User: The target is a DUF4326 domain-containing protein from Sphingomonadaceae.

Target sequence: MDGRGYTPAVNAGLPRRHQRSRRKGTRTPQGVLYCGRPTIRGNPFNWKRVGGHARSVGLYDAWLHRRLGALTLGRIGYCPAEIDALFRWRHKLEAHLPQLVGVDLQCWCPLTSRWCHVDPLIAYVARFYGGRVAA

Starting minibinder: MSSRESRREYRARLERALREAEEMERTGGVADMAPTMRFYEAHGDDFEAVYARHRSRFGEPRSDAEPLRDLIRAIRLELRELEEAEQ

The two are predicted to dock like this:
């Protein structure tokens, strides 16, 4: 398994993050689902806007767990339309989550990076939906 | 009737999706959540299906191309297939 910089125990036996290859001609492995924009599985918190990859992933995790409310988002600098879009995004993502159970996910981040939103997404799906694929 | 209307509507939706995706690529809008969410709400079901159908055909991704470019290519292929199927 190519995951480095992440705690293996959190992802042991779970679907793995796959880095999308930057080399021409490389194929997405069978059974791996792309998790970048503009798919619903992408990270809405642009790292350039929020001041870094770590903050972007932290916001994603908090948002996914419903711990990031409109007041805090406003203080971060998001306007009402953006905040509404974030809540609508989460709503649609939640409807999609059962389809992610047991599926390896792909993003552009190096597997050695500890700052990729796909890792909290994998953990979230496993925690709240994991019983559906264990069979 | 409803099958023909559905196919015509589908083609029109994909044509709109293509135009909006190209505009988003031109402006860099995919980096922003509100334009991205508006695009996904309007076209997400269609583009997820289209992207899945065509992904293996390209062997992708092509180096550092933006994911939006892959979507645009997939929509163009889907539209071409719709045109060919009408032969």
């Amino acid at each position: 398994m190519d995951g480095r910089g992440y705690t293996p125990a959190v992802n042991a036996g779970l679907p793995r993050r796959h880095q999308r290859s930057r080399r021409k001609g490389t194929r997405t492995p069978q059974g791996v689902l792309y998790c970048g924009r503009p798919t619903i599985r992408g990270n809405p918190f642009n790292w350039k806007r929020v001041g870094g990859h770590a903050r972007s992933v932290g916001l994603y995790d908090a948002w996914l767990h419903r711990r990031l409310g409109a007041l805090t988002l406003g203080r971060i600098g998001y306007c009402p339309a953006e905040i509404d879009a974030l809540f609508r995004w989460r709503h649609k993502l939640e409807a999609h989550l059962p389809q992610l159970v047991g599926v390896d996910l792909q993003c552009w981040c190096p597997l050695t990076s500890r700052w990729c939103h796909v890792d909290p997404l994998i953990a979230y799906v496993a925690r709240f939906y994991g019983g559906r694929v264990a069979a | 009737m409803s099958s023909r209307e559905s196919r015509r509507e589908y083609r029109a939706r994909l044509e709109r999706a293509l135009r909006e995706a190209e505009e988003m690529e031109r402006t860099g809008g995919v980096a922003d959540m509100a334009p991205t969410m508006r695009f996904y709400e309007a076209h997400g079901d269609d583009f997820e299906a289209v992207y899945a159908r065509h992904r293996s055909r390209f062997g992708e991704p092509r180096s550092d191309a933006e994911p939006l470019r892959d979507l645009i290519r997939a929509i163009r292929l889907e539209l071409r297939e719709l045109e060919e199927a009408e032969q």

Reply: Every structure here, and every rise, fall or tie in rank, is a computational estimate rather than a measurement.

User: What do S63A and L68N do to the binder?

Reply: The variant ranks lower, so the parent sequence stays. Binder S63, in a loop, grazes target W108, and L68, in helix 3, grazes target P38. The variant has no reliable placement on the target. Polar asparagine may suit this spot less than leucine, but such faint contacts explain little.

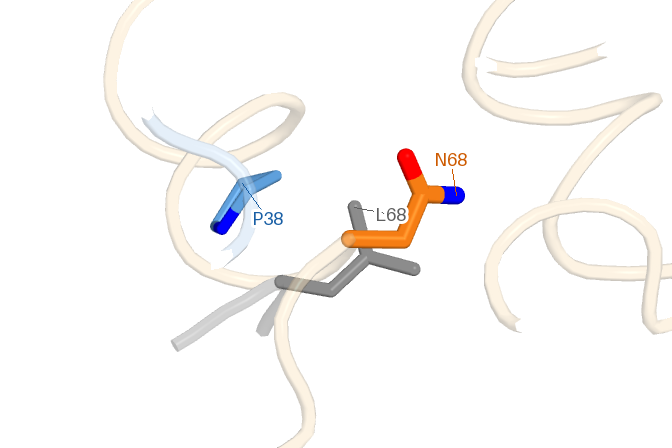
L68N near target P38, with the old side chain gray, the new one orange and target residues blue. Dashes in these pictures mark polar contacts in a single prediction; some don't hold up in repeat predictions, and the text doesn't count them.

User: What about E48D with E60R?

Reply: This pair ranks far lower and is dropped. Binder E48, in helix 2, forms a salt bridge with target R41, while loop residue E60 has no steady partner. The shorter aspartate may fail to reach R41, though the new pose is uncertain and either change could be responsible.

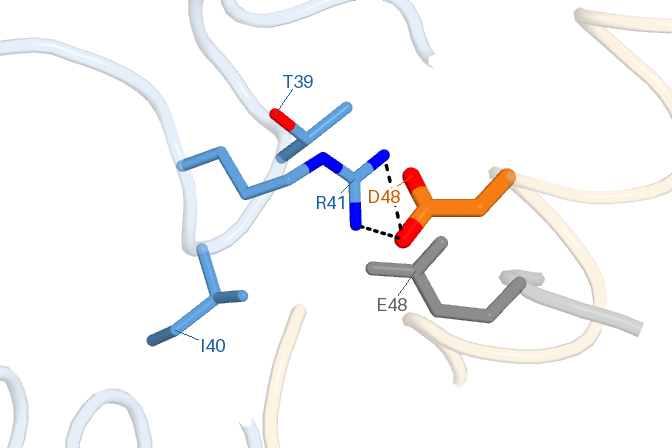
E48D beside target T39, I40 and R41.

User: And A31L with D32T?

Reply: These loop changes rank far lower, leaving the parent sequence in place. The backbone of binder A31 hydrogen-bonds to target N46, and D32 makes no consistent contact. No dependable pose emerges, so crowding by leucine or a reshaped loop is only a guess.

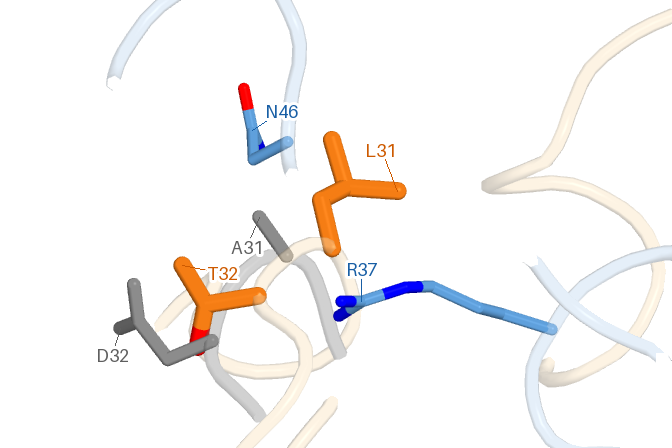
A31L and D32T laid onto the parent's pose, near target R37 and N46.

User: How do Y40H and Y51W fare?

Reply: They rank about level with the parent sequence and are not kept. In binder helix 2, H40 retains tyrosine's contacts with target T39, I40 and K92, adding hydrogen bonds to the backbone of P38 and I40. Binder W51, however, loses Y51's contact with target Y34. Elsewhere, the backbone of binder S56 bonds to target R27, while binder T36 leaves target P38. Gains and losses may cancel.

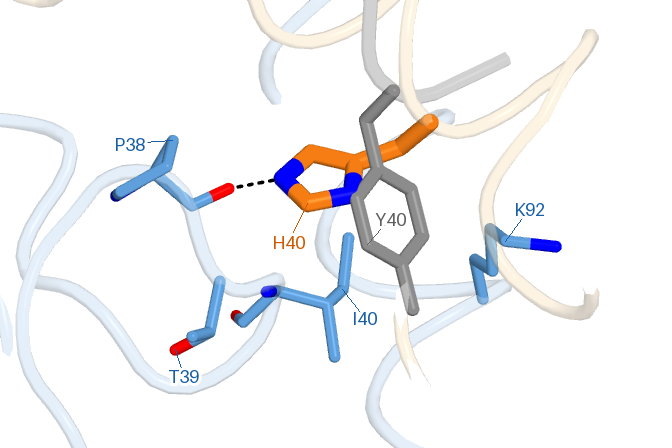
Y40H among target P38, T39, I40 and K92.

User: What happens with A34S and E41M?

Reply: The result ranks far lower and is set aside. In binder helix 2, A34 brushes target A85, and E41 lies against target R88 and K92, forming a salt bridge with R88. Neutral methionine cannot supply that charge pairing, a plausible cause, although the variant cannot be placed reliably.

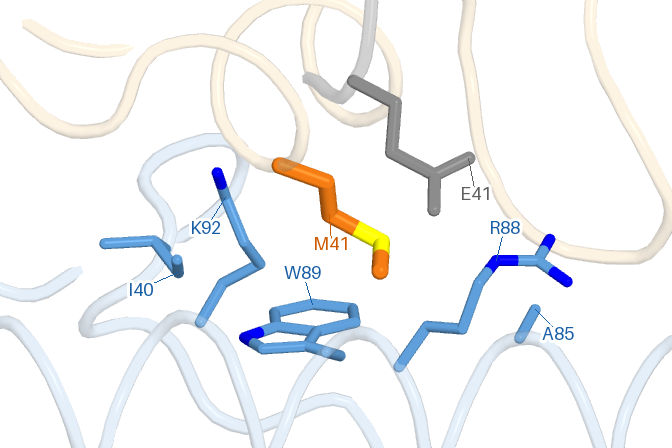
E41M with target A85, R88, W89 and K92.

User: What about A34E with R55Q?

Reply: This variant ranks higher and becomes the parent sequence. Both changes lie in binder helix 2. E34 rests against target A85, which alanine hardly reaches. Q55 trades arginine's glancing contact with target Y34 for a hydrogen bond to the backbone of target V32. Either could account for the rise.

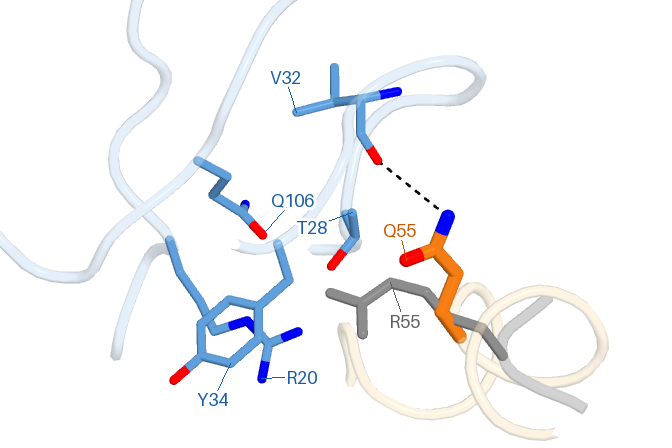
R55Q near target V32 and Y34.

User: And E41A with P61A?

Reply: Together they rank far lower, and neither is retained. Binder P61, in a loop, has no steady contact in this parent, whereas E41 pairs with target R88. Alanine removes both reach and charge, again suggesting that the salt bridge matters. Losing proline could also loosen the loop, and the pose is too uncertain to decide.

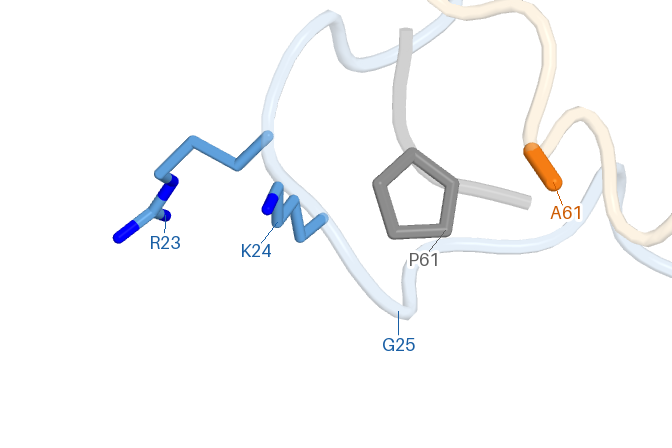
P61A laid onto the parent's pose, with target R23, K24 and G25.

User: What do A31N and A65S do?

Reply: The rank is essentially unchanged, as is the choice of parent sequence. Binder A31 only skims target R37 and N46 here, while N31 bonds to N46 through its backbone, which requires no particular side chain. Binder position 65, in helix 3, has no steady partner either way. Binder M37 gains contact with target A85, without evident benefit.

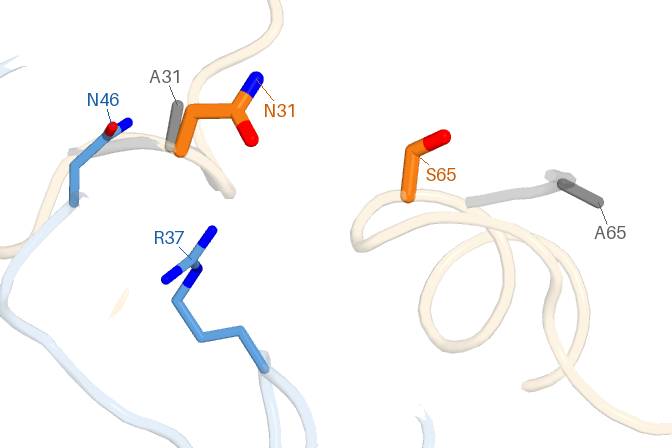
A31N and A65S, with target R37 and N46.

User: How about Y40I with P67H?

Reply: These rank higher, and both are carried forward. Binder I40 keeps tyrosine's contacts with target T39 and I40 and adds P38, W89 and K92, suggesting that a branched hydrophobic side chain fits this patch well. In helix 3, binder H67 keeps proline's contact with target Y34 and adds a hydrogen bond to the backbone of target R37.

Binder A31 and D64 also gain hydrogen bonds with R37, and binder M24 meets target P38, while binder Y51 and Q55 lose target Y34 and V32, respectively. Neither change can take the credit alone.

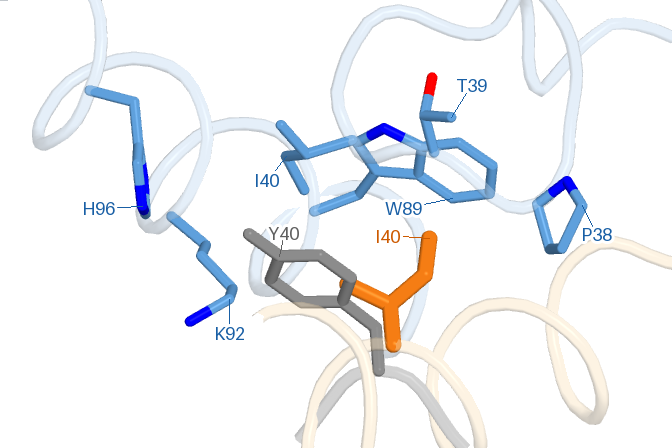
Y40I among target P38, T39, I40, W89 and K92.

User: What follows from E48K and L71Y?

Reply: The variant ranks far lower and is discarded. Lysine replaces binder E48's salt bridge to target R41 with a potentially repelling charge. Binder L71, in helix 3, sits against target P38, where tyrosine may be too bulky. Without a trustworthy pose, both reasons remain inferences.

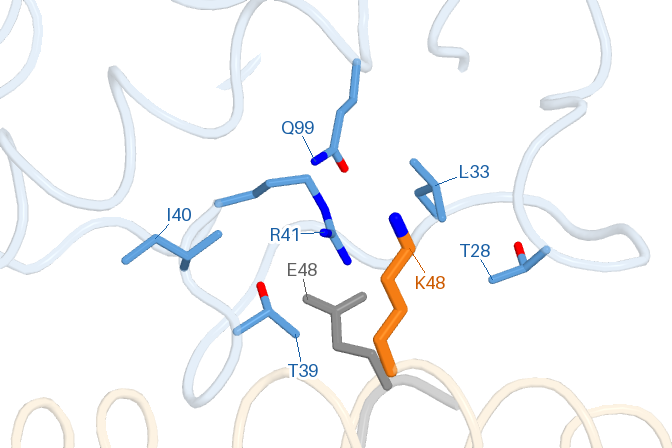
E48K laid onto the parent's pose, near target T39, I40 and R41.

User: And E34S with D64Y?

Reply: That combination ranks far lower, so the parent sequence stands. Binder E34 touches target A85. Binder D64, in helix 3, hydrogen-bonds to target Y34 and the backbone of R37, and forms a salt bridge with R37. The variant's placement is unresolved, but a large neutral ring seems unlikely to preserve this network.

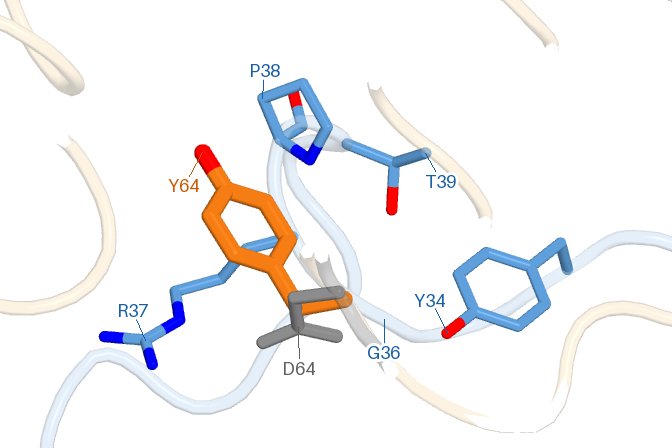
D64Y laid onto the parent's pose, near target Y34, G36 and R37.

User: What about P61F with D64E?

Reply: It ranks far lower and is not adopted. Binder F61 keeps proline's contact with target Y34 and adds R20 and W108, while binder E60 gains bonds to target R20 and T28. Binder E64 retains the salt bridge and backbone bond with target R37, but loses aspartate's close fit against it and the hydrogen bond to Y34. Binder H67 also loses its bond to R37, and binder M37 leaves target K92. Glutamate's extra length may disturb a network worth more than the added contacts.

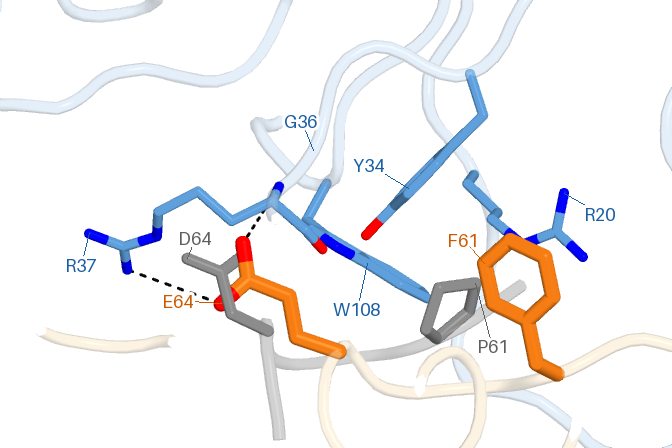
D64E and P61F with target R20, Y34, R37 and W108.

User: How do A31G and M33V fare?

Reply: They rank higher, giving a new parent sequence. Binder G31 keeps the backbone hydrogen bond to target N46 but loses the one to R37. In helix 2, binder V33 retains methionine's contacts with target P44 and L86, exchanging Y78 and E82 for A85. A flexible glycine and compact valine may seat the helix better, though the contacts alone do not explain the gain.

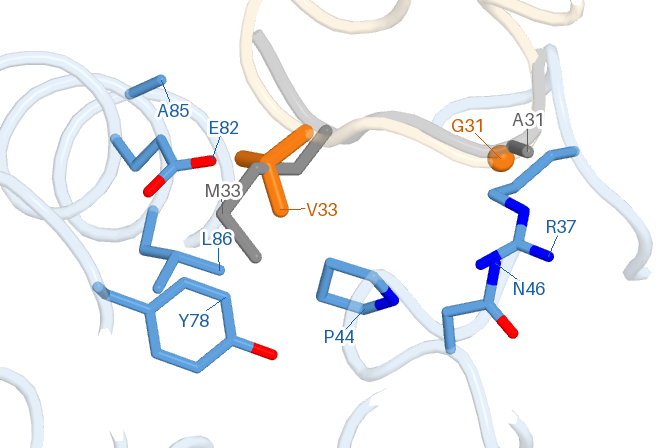
M33V and A31G with target R37, P44, N46, A85 and L86.

User: What happens with F39W and E41D?

Reply: The pair ranks lower and is left behind. In binder helix 2, W39 touches target P38 as phenylalanine does, and D41 keeps the salt bridge to target R88 while adding one to K92. Other contacts appear too, including a bridge from binder D45 to target R41. Yet binder V33 loses target P44, and binder I40 loses target P38 and K92. The larger ring may disrupt packing that extra salt bridges cannot replace.

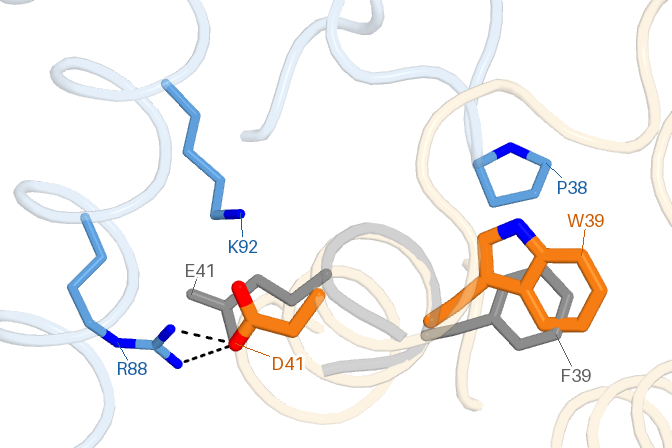
E41D and F39W with target P38, R88 and K92.

User: And E41D with H67I?

Reply: This one roughly ties with the parent sequence, which stays. Binder D41 preserves the bridge to target R88. Binder I67 touches target G36 and W108 instead of histidine's partners Y34, R37 and P38. Binder L68 gains target P38, while binder M37 and I40 lose target K92 and T39, respectively. Aspartate thus appears tolerable at 41, pointing toward F39W as the likelier problem in the previous variant.

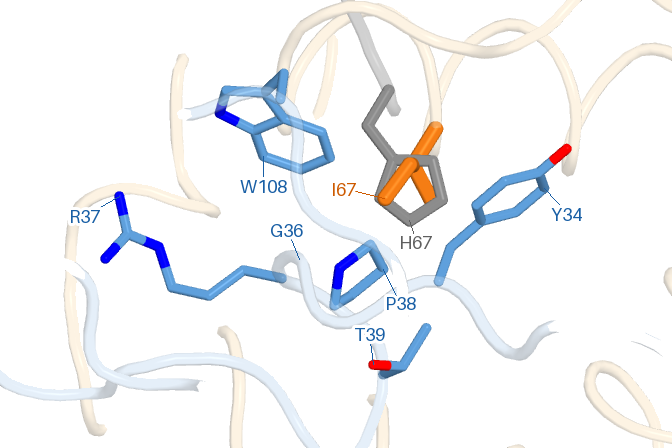
H67I with target Y34, G36, R37, P38 and W108.

User: What do Y51L and D64Y do?

Reply: They rank far lower and are not kept. Binder L51 reaches target Y34, where Y51 has no steady contact, and binder Q55 meets it too. Binder Y64 lies against target R37 and W108, but gives up aspartate's G36 contact and its salt bridge and backbone bond with R37. Those losses probably outweigh the new packing.

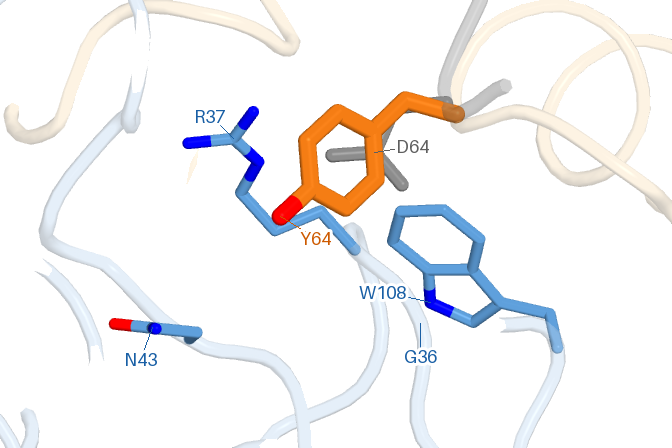
D64Y with target G36, R37, N43 and W108.

User: Which design ranks highest overall, and what does this target want?

Reply: The design carrying A31G, M33V, A34E, Y40I, R55Q and P67H ranks far higher than the start, with a confidently predicted interface.

Final sequence: MSSRESRREYRARLERALREAEEMERTGGVGDVEPTMRFIEAHGDDFEAVYARHQSRFGEPRSDAEHLRDLIRAIRLELRELEEAEQ

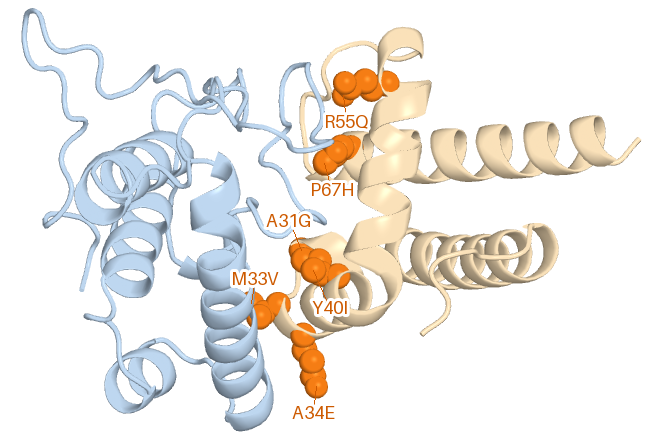
The final complex, with the target pale blue, the binder pale orange and side chains that differ from the start as orange spheres.

The predictions favor hydrophobic cover for the target loop around P38, supplied by binder M24, V30, T36, F39, I40 and F47. Binder V33, M37 and I40 extend that surface across the target helix bearing A85, L86 and W89. Compact branched side chains appear to suit binder positions 33 and 40, glycine at 31 offers its backbone to target N46, and histidine at 67 combines packing with a bond to target R37.

Around this patch, they favor acidic partners for the target's arginines: binder E41 or D41 for R88, E48 for R41 and D64 for R37. Length seems to matter at 48 and 64, where even charge-preserving variants rank far lower.

The predictions argue against removing those charges and, more tentatively, against binder leucine at 31, tryptophan at 39 or tyrosine at 71. Because the changes come in pairs, each single-position preference is an inference.